The target is a nuclear transport factor 2 family protein from Micrococcales.

Target sequence: MTTAQRAVPGGTFAGQYHCCMDRAARIARFIDRQYVSDEGDVRQNVESLFAADLVYHTGEQTLSREDLVVIGTTVRATPQRSRYIEARDFEQQGDVVRWRLSAHLPATDSEDEDLHQESVVTALFGPDEKVIRVWSTPAA

Starting minibinder: QEKIAKNLAAAFPSPEAYRFALEFLRRLKEKGRLEAVEKMSFREQLRAFAEDLIEQLEEERRERERQ

Structure prediction before any mutation:
Amino acid sequence: MTTAQRAVPGGTFAGQYHCCMDRAARIARFIDRQYVSDEGDVRQNVESLFAADLVYHTGEQTLSREDLVVIGTTVRATPQRSRYIEARDFEQQGDVVRWRLSAHLPATDSEDEDLHQESVVTALFGPDEKVIRVWSTPAA
Amino acid sequence: QEKIAKNLAAAFPSPEAYRFALEFLRRLKEKGRLEAVEKMSFREQLRAFAEDLIEQLEEERRERERQ
């Protein structure tokens, strides 16, 4: 799945292999700015990447774009140690980007165990280069 | 109660979210509000959870500053 950009010839520059990851780079930047570095306004970050009609599927539930603002605001209030969050293993095919989202909390004393949460996330980009759908599922 | 906590935790990119959600529900039970919140939609539960967590973190900060 390393060459998904070949399916989008008219929307990319010739020979822009290192530029074909703009959508993945935007997602990675959003995750870092919103949940790790606390950079930028929570609402502006969300609205920059996600469409107003976003449907974000998580487990048995759905979230709107406004719900992501609530979540982002809440995460910014939590301690830094609970925000070791990484997006990796991005794959892109056309308007679809898929990645692994890892969150972990290192143990701070010998009797605690590290906490890990991992999911596989798929985003669909719409016509305005904004995400209109997300599916997030737990991963092993 | 456990299912609500799992659903709330799945919405947050934080490994501690499940523990926070369980504590939230425990506080609701102690205040006699658990049944009412269990009947809410997920989005309403999410907002109540978010408000509770922010309030708890602010109280911890105020307690630290008094010492």
């Amino acid at each position: 799945m390393t060459t998904a950009q070949r399916a989008v010839p008219g929307g990319t520059f010739a020979g822009q292999y290192h530029c074909c990851m703009d959508r993945a780079a935007r997602i990675a930047r959003f995750i870092d700015r919103q949940y790790v570095s606390d950079e930028g306004d929570v609402r502006q970050n969300v609205e920059s990447l996600f469409a107003a009609d976003l449907v974000y599927h998580t487990g048995e539930q759905t979230l709107s774009r406004e719900d992501l603002v609530v979540i982002g605001t809440t995460v910014r209030a939590t301690p830094q140690r609970s925000r070791y969050i990484e997006a990796r293993d991005f794959e892109q095919q056309g308007d679809v980007v898929r990645w692994r989202l890892s969150a972990h909390l290192p143990a701070t004393d010998s009797e605690d165990e590290d906490l890990h949460q991992e999911s596989v996330v798929t985003a669909l980009f719409g016509p305005d280069e904004k995400v209109i759908r997300v599916w997030s599922t737990p991963a092993a | 109660q456990e299912k609500i906590a799992k659903n709330l935790a799945a919405a947050f990119p934080s490994p501690e979210a499940y523990r926070f959600a369980l504590e939230f529900l425990r506080r609701l039970k102690e205040k006699g509000r658990l049944e009412a919140v269990e009947k809410m939609s997920f989005r309403e539960q999410l907002r109540a959870f978010a408000e509770d967590l922010i309030e708890q973190l602010e109280e911890e900060r105020r307690e630290r500053e008094r010492q």

All structures and outcomes described here are computed predictions, not laboratory measurements.

The first design makes the edit L57→E in the binder's fourth helix, where the leucine rests against target A77 and T78. Predicted binding is far weaker, and the starting design remains the parent sequence. No reliable bound arrangement emerges, probably because a carboxylate is costly to bury against these small, uncharged side chains.

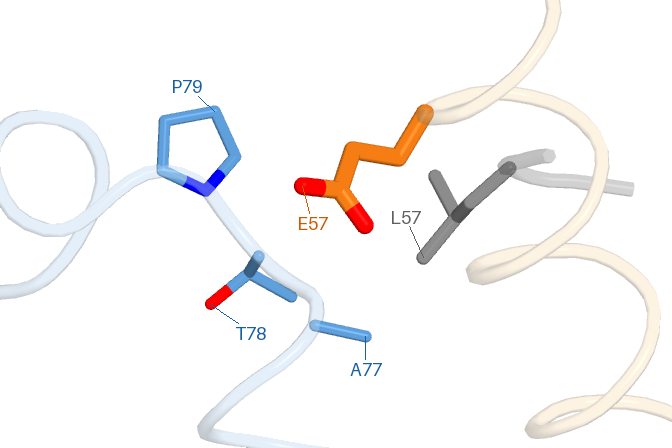
L57→E beside target A77, T78 and P79, with the old side chain gray, the new one orange and target residues blue. In every panel, a dashed line is a polar contact in that particular model; some don't hold up in repeat predictions, and the text doesn't count them.

F42→W/L57→I changes both ends of that helix: F42 lies against target Q61 and L63, and L57 against A77 and T78. Predicted affinity is higher, and both edits are kept. W42 preserves the packing and adds a hydrogen bond to the backbone of target T62, which phenylalanine's ring cannot donate, while I57 meets T78 and P79. Elsewhere, binder F12 gains a backbone hydrogen bond to target Q117, and binder L46 leaves target I71. The indole's bond plausibly helps, though the edits are not separated.

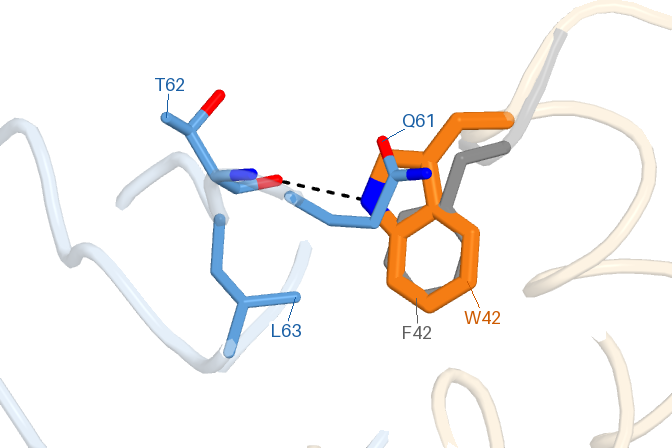
F42→W with target Q61, T62 and L63.

Next comes P13→Y/R19→H. P13, in the loop after the binder's first helix, nestles against target Y35 and V75, and R19 forms a salt bridge with target E111. The pair is predicted to diminish binding sharply and is dropped. The binder has no convincing placement; crowding by tyrosine, a looser loop or the missing charge could each be responsible.

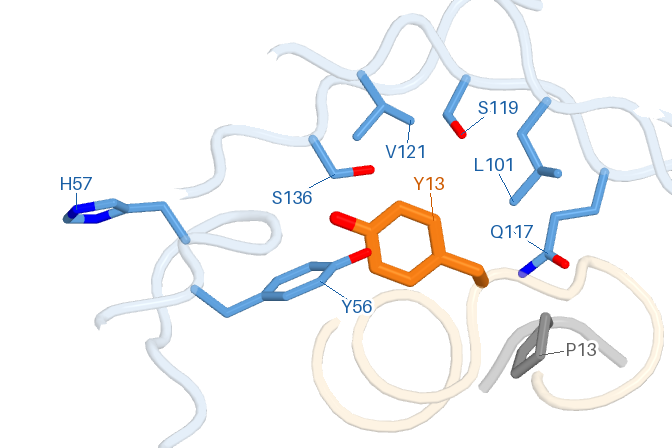
P13→Y laid onto the parent's pose, near target Y56, L101 and Q117.

P13→E/R61→Y replaces the same proline along with a fourth-helix arginine that only grazes target A77. This design is predicted to bind much more weakly. The binder shifts: E13 hydrogen bonds to target Y56 and touches L101, Y61 finds no lasting partner, and F12 loses its backbone bond to target Q117. The new polar contact apparently cannot make up for the original seating of the loop.

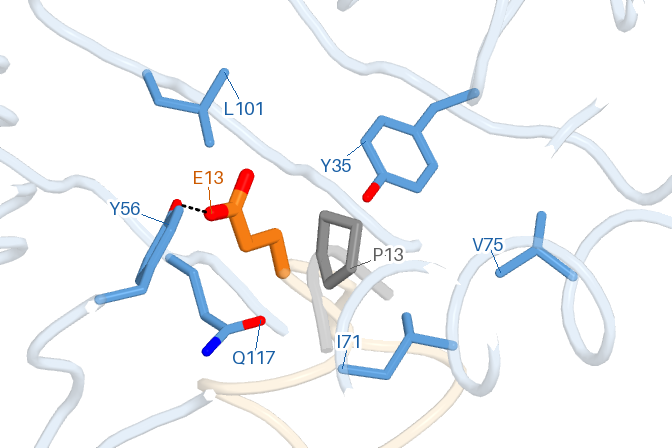
P13→E among target Y35, Y56, V75 and L101.

L53→Y alters a fourth-helix leucine that leans on target T74. Predicted affinity is far lower, so the leucine stays. With no dependable model of the complex, I can only suggest that tyrosine's length or its hydroxyl is hard to accommodate against the target helix.

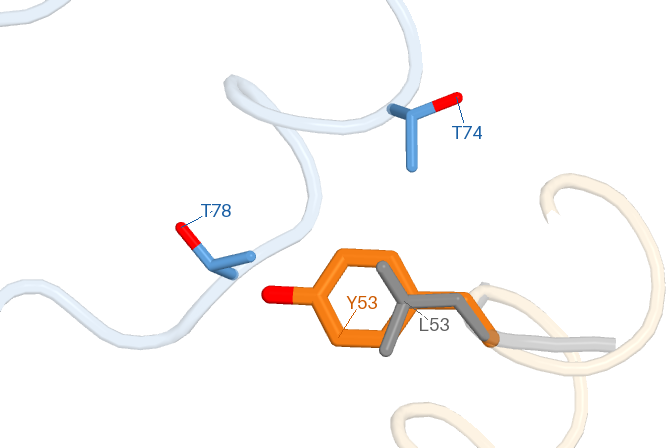
L53→Y superimposed on the parent's pose, beside target T74 and T78.

In P13→L/R61→I, aliphatic side chains replace the proline against target Y35 and V75 and the arginine near A77. Predicted binding is much weaker, with no well-defined docking. Aromatic, acidic and aliphatic replacements for P13 have now all fared poorly. Each had a companion edit, but the pattern suggests that proline's compact ring and constrained backbone matter more than hydrophobicity alone.

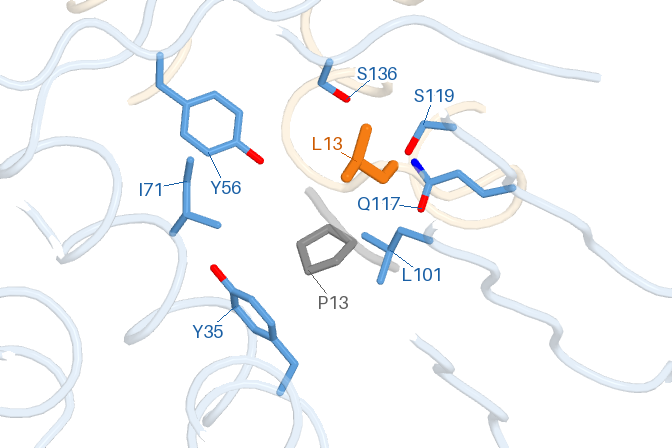
P13→L laid onto the parent's pose, near target Y35, Y56, I71 and L101.

F12→I edits the neighboring loop residue, which covers target I71 and T74 and bonds through its backbone to Q117. The design is predicted to bind more weakly and is set aside. I12 retains only I71. Binder S14 also loses its backbone bond to target Q117, and P15 its contact with target L115, although binder F20 picks up target T78. A side chain that branches close to the backbone may disturb the whole loop.

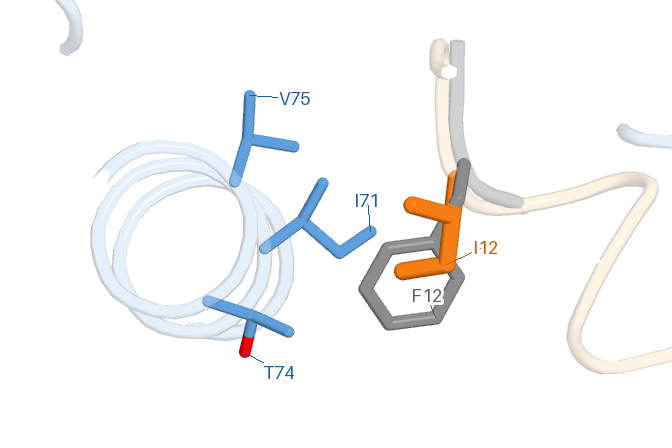
F12→I with target I71, T74 and V75.

F12→M/P15→L changes that phenylalanine together with the loop's second proline, which sits against target A103, H104, L105 and L115. Predicted affinity is far lower, and the parent sequence stands. The binder cannot be placed with confidence. Exchanging two rings for flexible chains probably costs the loop its shape, though either edit could dominate.

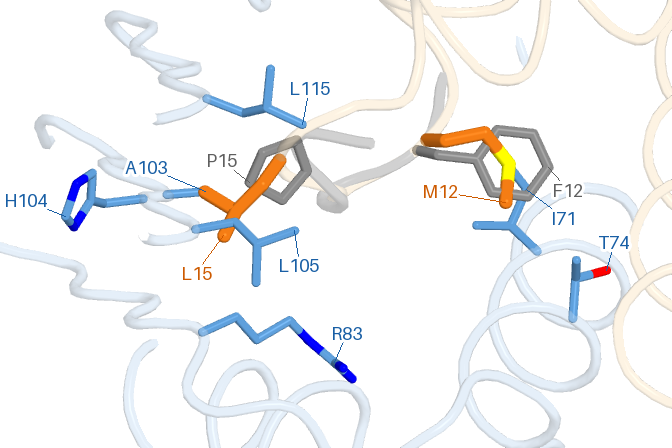
F12→M/P15→L overlaid on the parent's pose, with target I71, T74, A103, H104, L105 and L115.

N7→G/R47→Q removes a first-helix side chain touching target Q61 and replaces a fourth-helix arginine that pairs with target D67 and lies along V70. Together they are predicted to diminish binding greatly, and neither is kept. There is no trustworthy complex to inspect, but glutamine cannot form the salt bridge, and glycine may loosen the first helix.

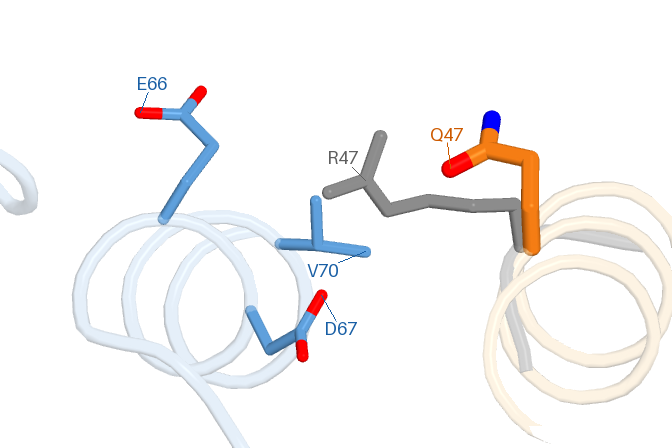
R47→Q laid onto the parent's pose, facing target E66, D67 and V70.

A11→Y/I54→Y puts tyrosines where A11 touches target L63 and where I54 touches target T74 and A77. The design is predicted to bind far more weakly and is discarded. It settles into no clear binding mode. Both positions already meet the target with smaller side chains, so either ring might hold the surfaces apart.

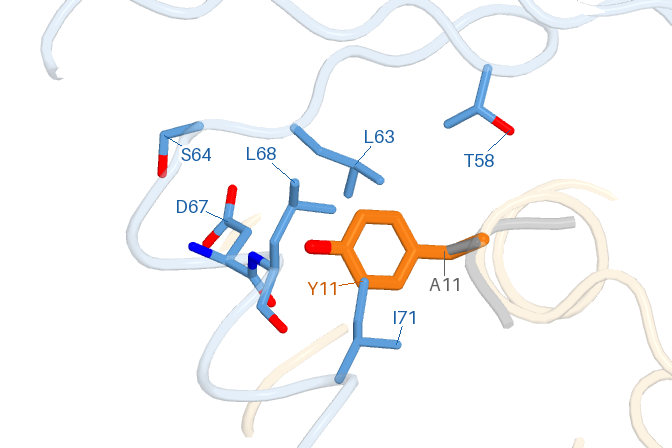
A11→Y superimposed on the parent's pose, near target T58, L63, D67 and I71.

In S14→L/E23→A, the loop serine's contact is a backbone hydrogen bond to target Q117, while E23, in the second helix, has no consistent partner. Predicted binding is stronger, and this becomes the parent sequence. L14 keeps the backbone bond and reaches target V75, T78 and R83, though binder A50 slips off target T74. A23 stays out of the interface. The added nonpolar packing is the likelier explanation, but alanine could also help by favoring the helix.

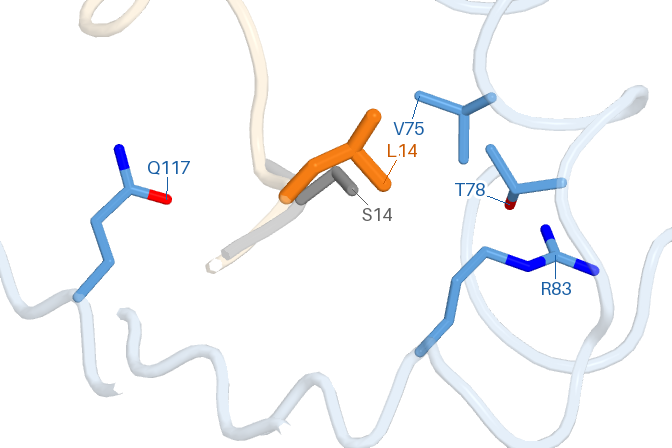
S14→L with target V75, T78, R83 and Q117.

A11→Y/R47→L revisits the alanine against target L63 and the arginine against D67 and V70. Predicted affinity is much lower, leaving the parent sequence in place. No credible bound geometry is found. Both designs with Y11 and both lacking R47 have fared badly, which hints at a need for a small residue at 11 and a positive charge at 47 without isolating either.

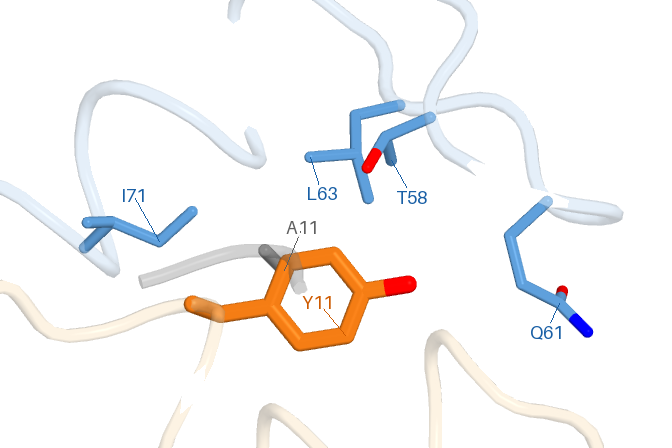
A11→Y beside target T58, Q61, L63 and I71.

K3→E/K39→R reverses the charge of a first-helix lysine that now only brushes target E60, and swaps a third-helix lysine with no regular target contact. Predicted binding is about the same, and the edits are not adopted. Neither new residue engages the target, suggesting that the pairing with E60 is peripheral.

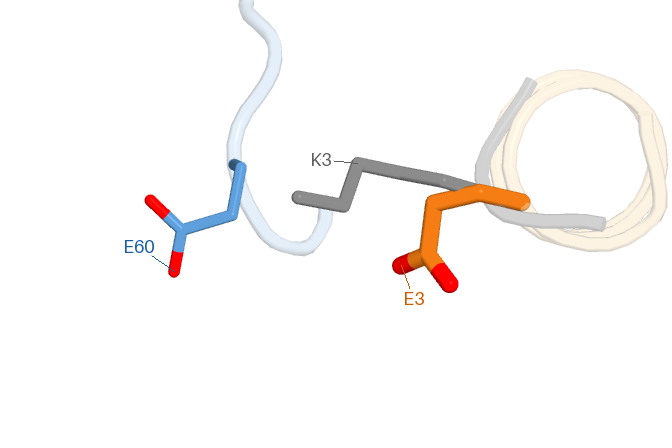
K3→E near target E60.

K31→E reverses a charge in the second helix, where the lysine has no stable contact with the target. Predicted affinity is essentially unchanged, and K31 is retained. The glutamate finds no partner either, as one would expect of a position away from the interface.

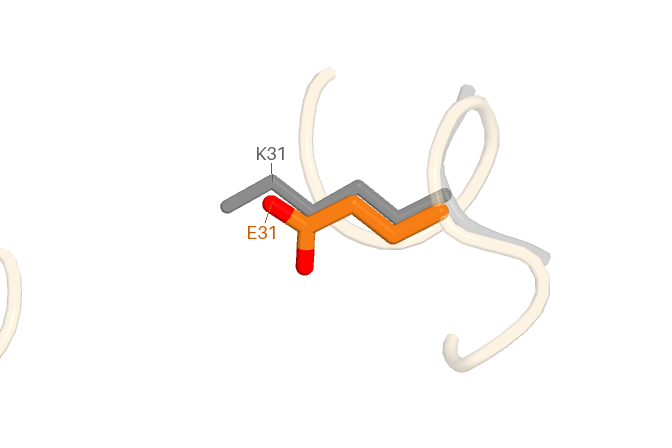
K31→E, with no target residue close enough to be drawn.

L14→V shortens the loop residue that spans target V75, T78 and R83 and bonds through its backbone to Q117. The edit is predicted to diminish binding, so leucine stays. V14 holds only V75 and loses the backbone bond, while binder A50 regains target T74. This single edit supports a role for leucine, whose longer reach seems to suit the site better than valine's early branch.

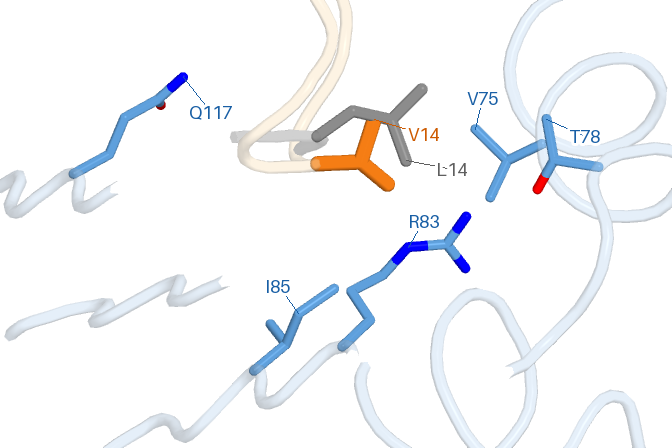
L14→V among target V75, T78, R83, I85 and Q117.

I57→F enlarges the fourth-helix residue that currently touches target A77 and T78. The design is predicted to bind more tightly and becomes the parent sequence. F57 keeps both contacts and extends to target P79. A flat, uncharged ring can plausibly cover more of this patch at the end of the target helix, and aromatic rings often pack well against proline.

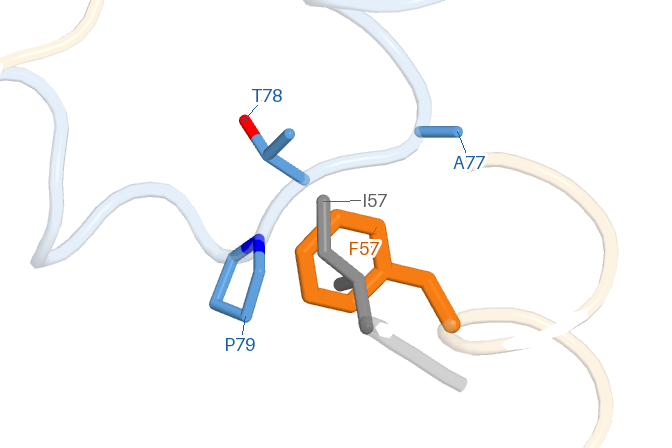
I57→F with target A77, T78 and P79.

K3→T/A10→N edits the first helix, where K3 forms a salt bridge with target E60 in this parent sequence and A10 makes a backbone hydrogen bond to target T58. There is little change in predicted binding, and neither edit is carried forward. T3 gives up the salt bridge, again suggesting that it is dispensable. N10 preserves the bond to T58, presumably because that bond needs no particular side chain.

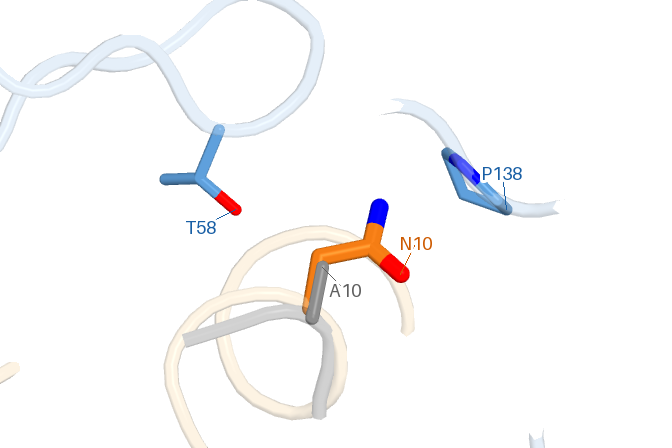
A10→N near target T58 and P138.

L53→F/F57→L exchanges the leucine on target T74 with the phenylalanine on A77, T78 and P79. Predicted affinity is comparable, and the parent sequence is kept. F53 holds T74, while L57 no longer reaches P79. Binder I54 gains target T73 and A77, binder P15 gains target Q117, and binder R19 leaves target L115, so gains and losses may cancel. Since a ring fits at 53 here, tyrosine's earlier trouble may lie in its hydroxyl, although the surrounding sequence also differs.

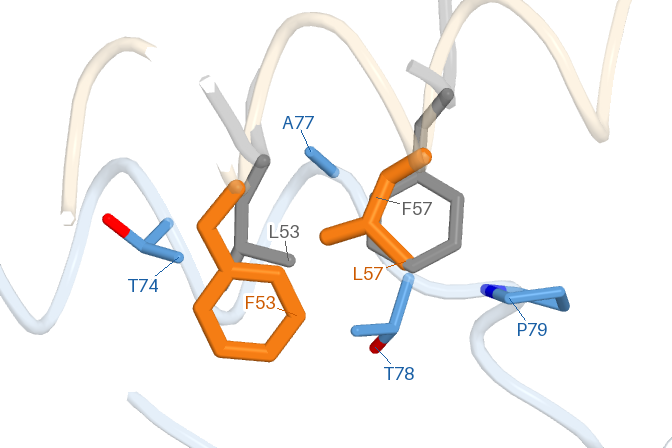
L53→F/F57→L along target T74, A77, T78 and P79.

A9→M/F12→L changes a first-helix alanine that skims target Q117 and the loop phenylalanine on I71 and T74. The design is predicted to bind about as tightly and is not adopted. M9 still hardly meets Q117, and L12 makes only light contact with target I71, V75 and Q117. Binder N7 gains a hydrogen bond to the backbone of target E60, and binder A10 settles against T58, perhaps compensating. Position 12 thus seems not to require an aromatic ring.

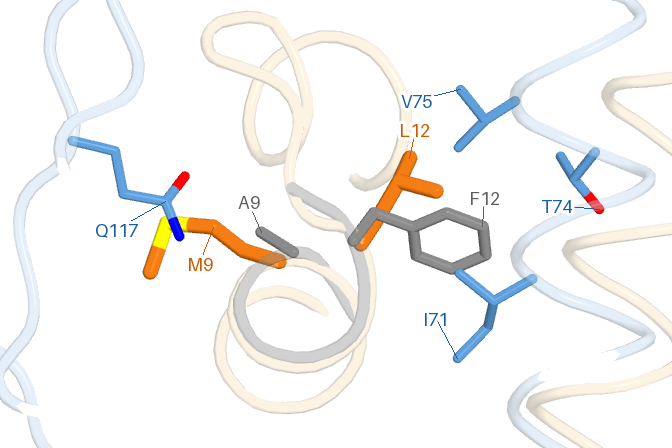
A9→M/F12→L with target I71, T74, V75 and Q117.

The best design overall carries S14→L/E23→A/F42→W/L57→F relative to the start. Its predicted binding is far stronger, and its interface is modelled with confidence.

Final sequence: QEKIAKNLAAAFPLPEAYRFALAFLRRLKEKGRLEAVEKMSWREQLRAFAEDLIEQFEEERRERERQ

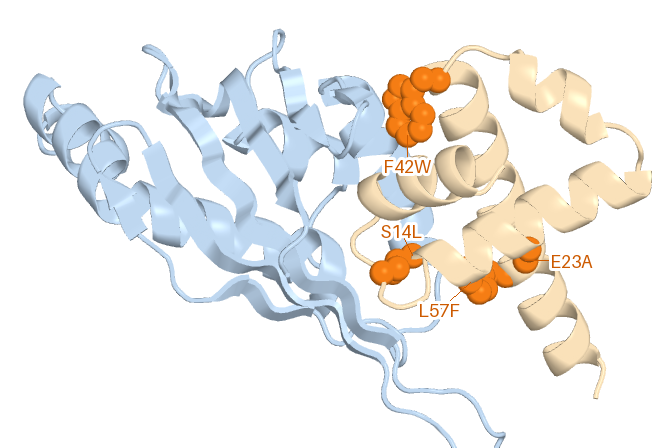
The final complex, with the target pale blue, the binder pale orange and side chains that differ from the start as orange spheres.

The predictions favor a binder that holds this target with the loop after its first helix and one face of its fourth helix. In the loop, they favor phenylalanine at 12 against target I71 and T74, with leucine tolerated in one pairing, and proline at 13 against Y35 and V75. Leucine at 14 suits target V75, and proline at 15, changed only alongside another edit, fits against target A103 to L105 and L115.

On the fourth helix, the favored pattern is tryptophan at 42 over target Q61 to L63, arginines at 43 and 47 facing D67, nonpolar residues at 50, 53 and 54 around T74, and phenylalanine at 57 reaching P79. R43 and A50 are never edited, so their case rests on contacts alone. Binder positions 3, 31 and 39 appear permissive. For predicted affinity, the clearest things to avoid are glutamate at 57, tyrosine at 53, isoleucine at 12 and valine at 14. Paired edits also argue against replacing either loop proline, putting a bulky ring at 11 or removing the positive charge at 47.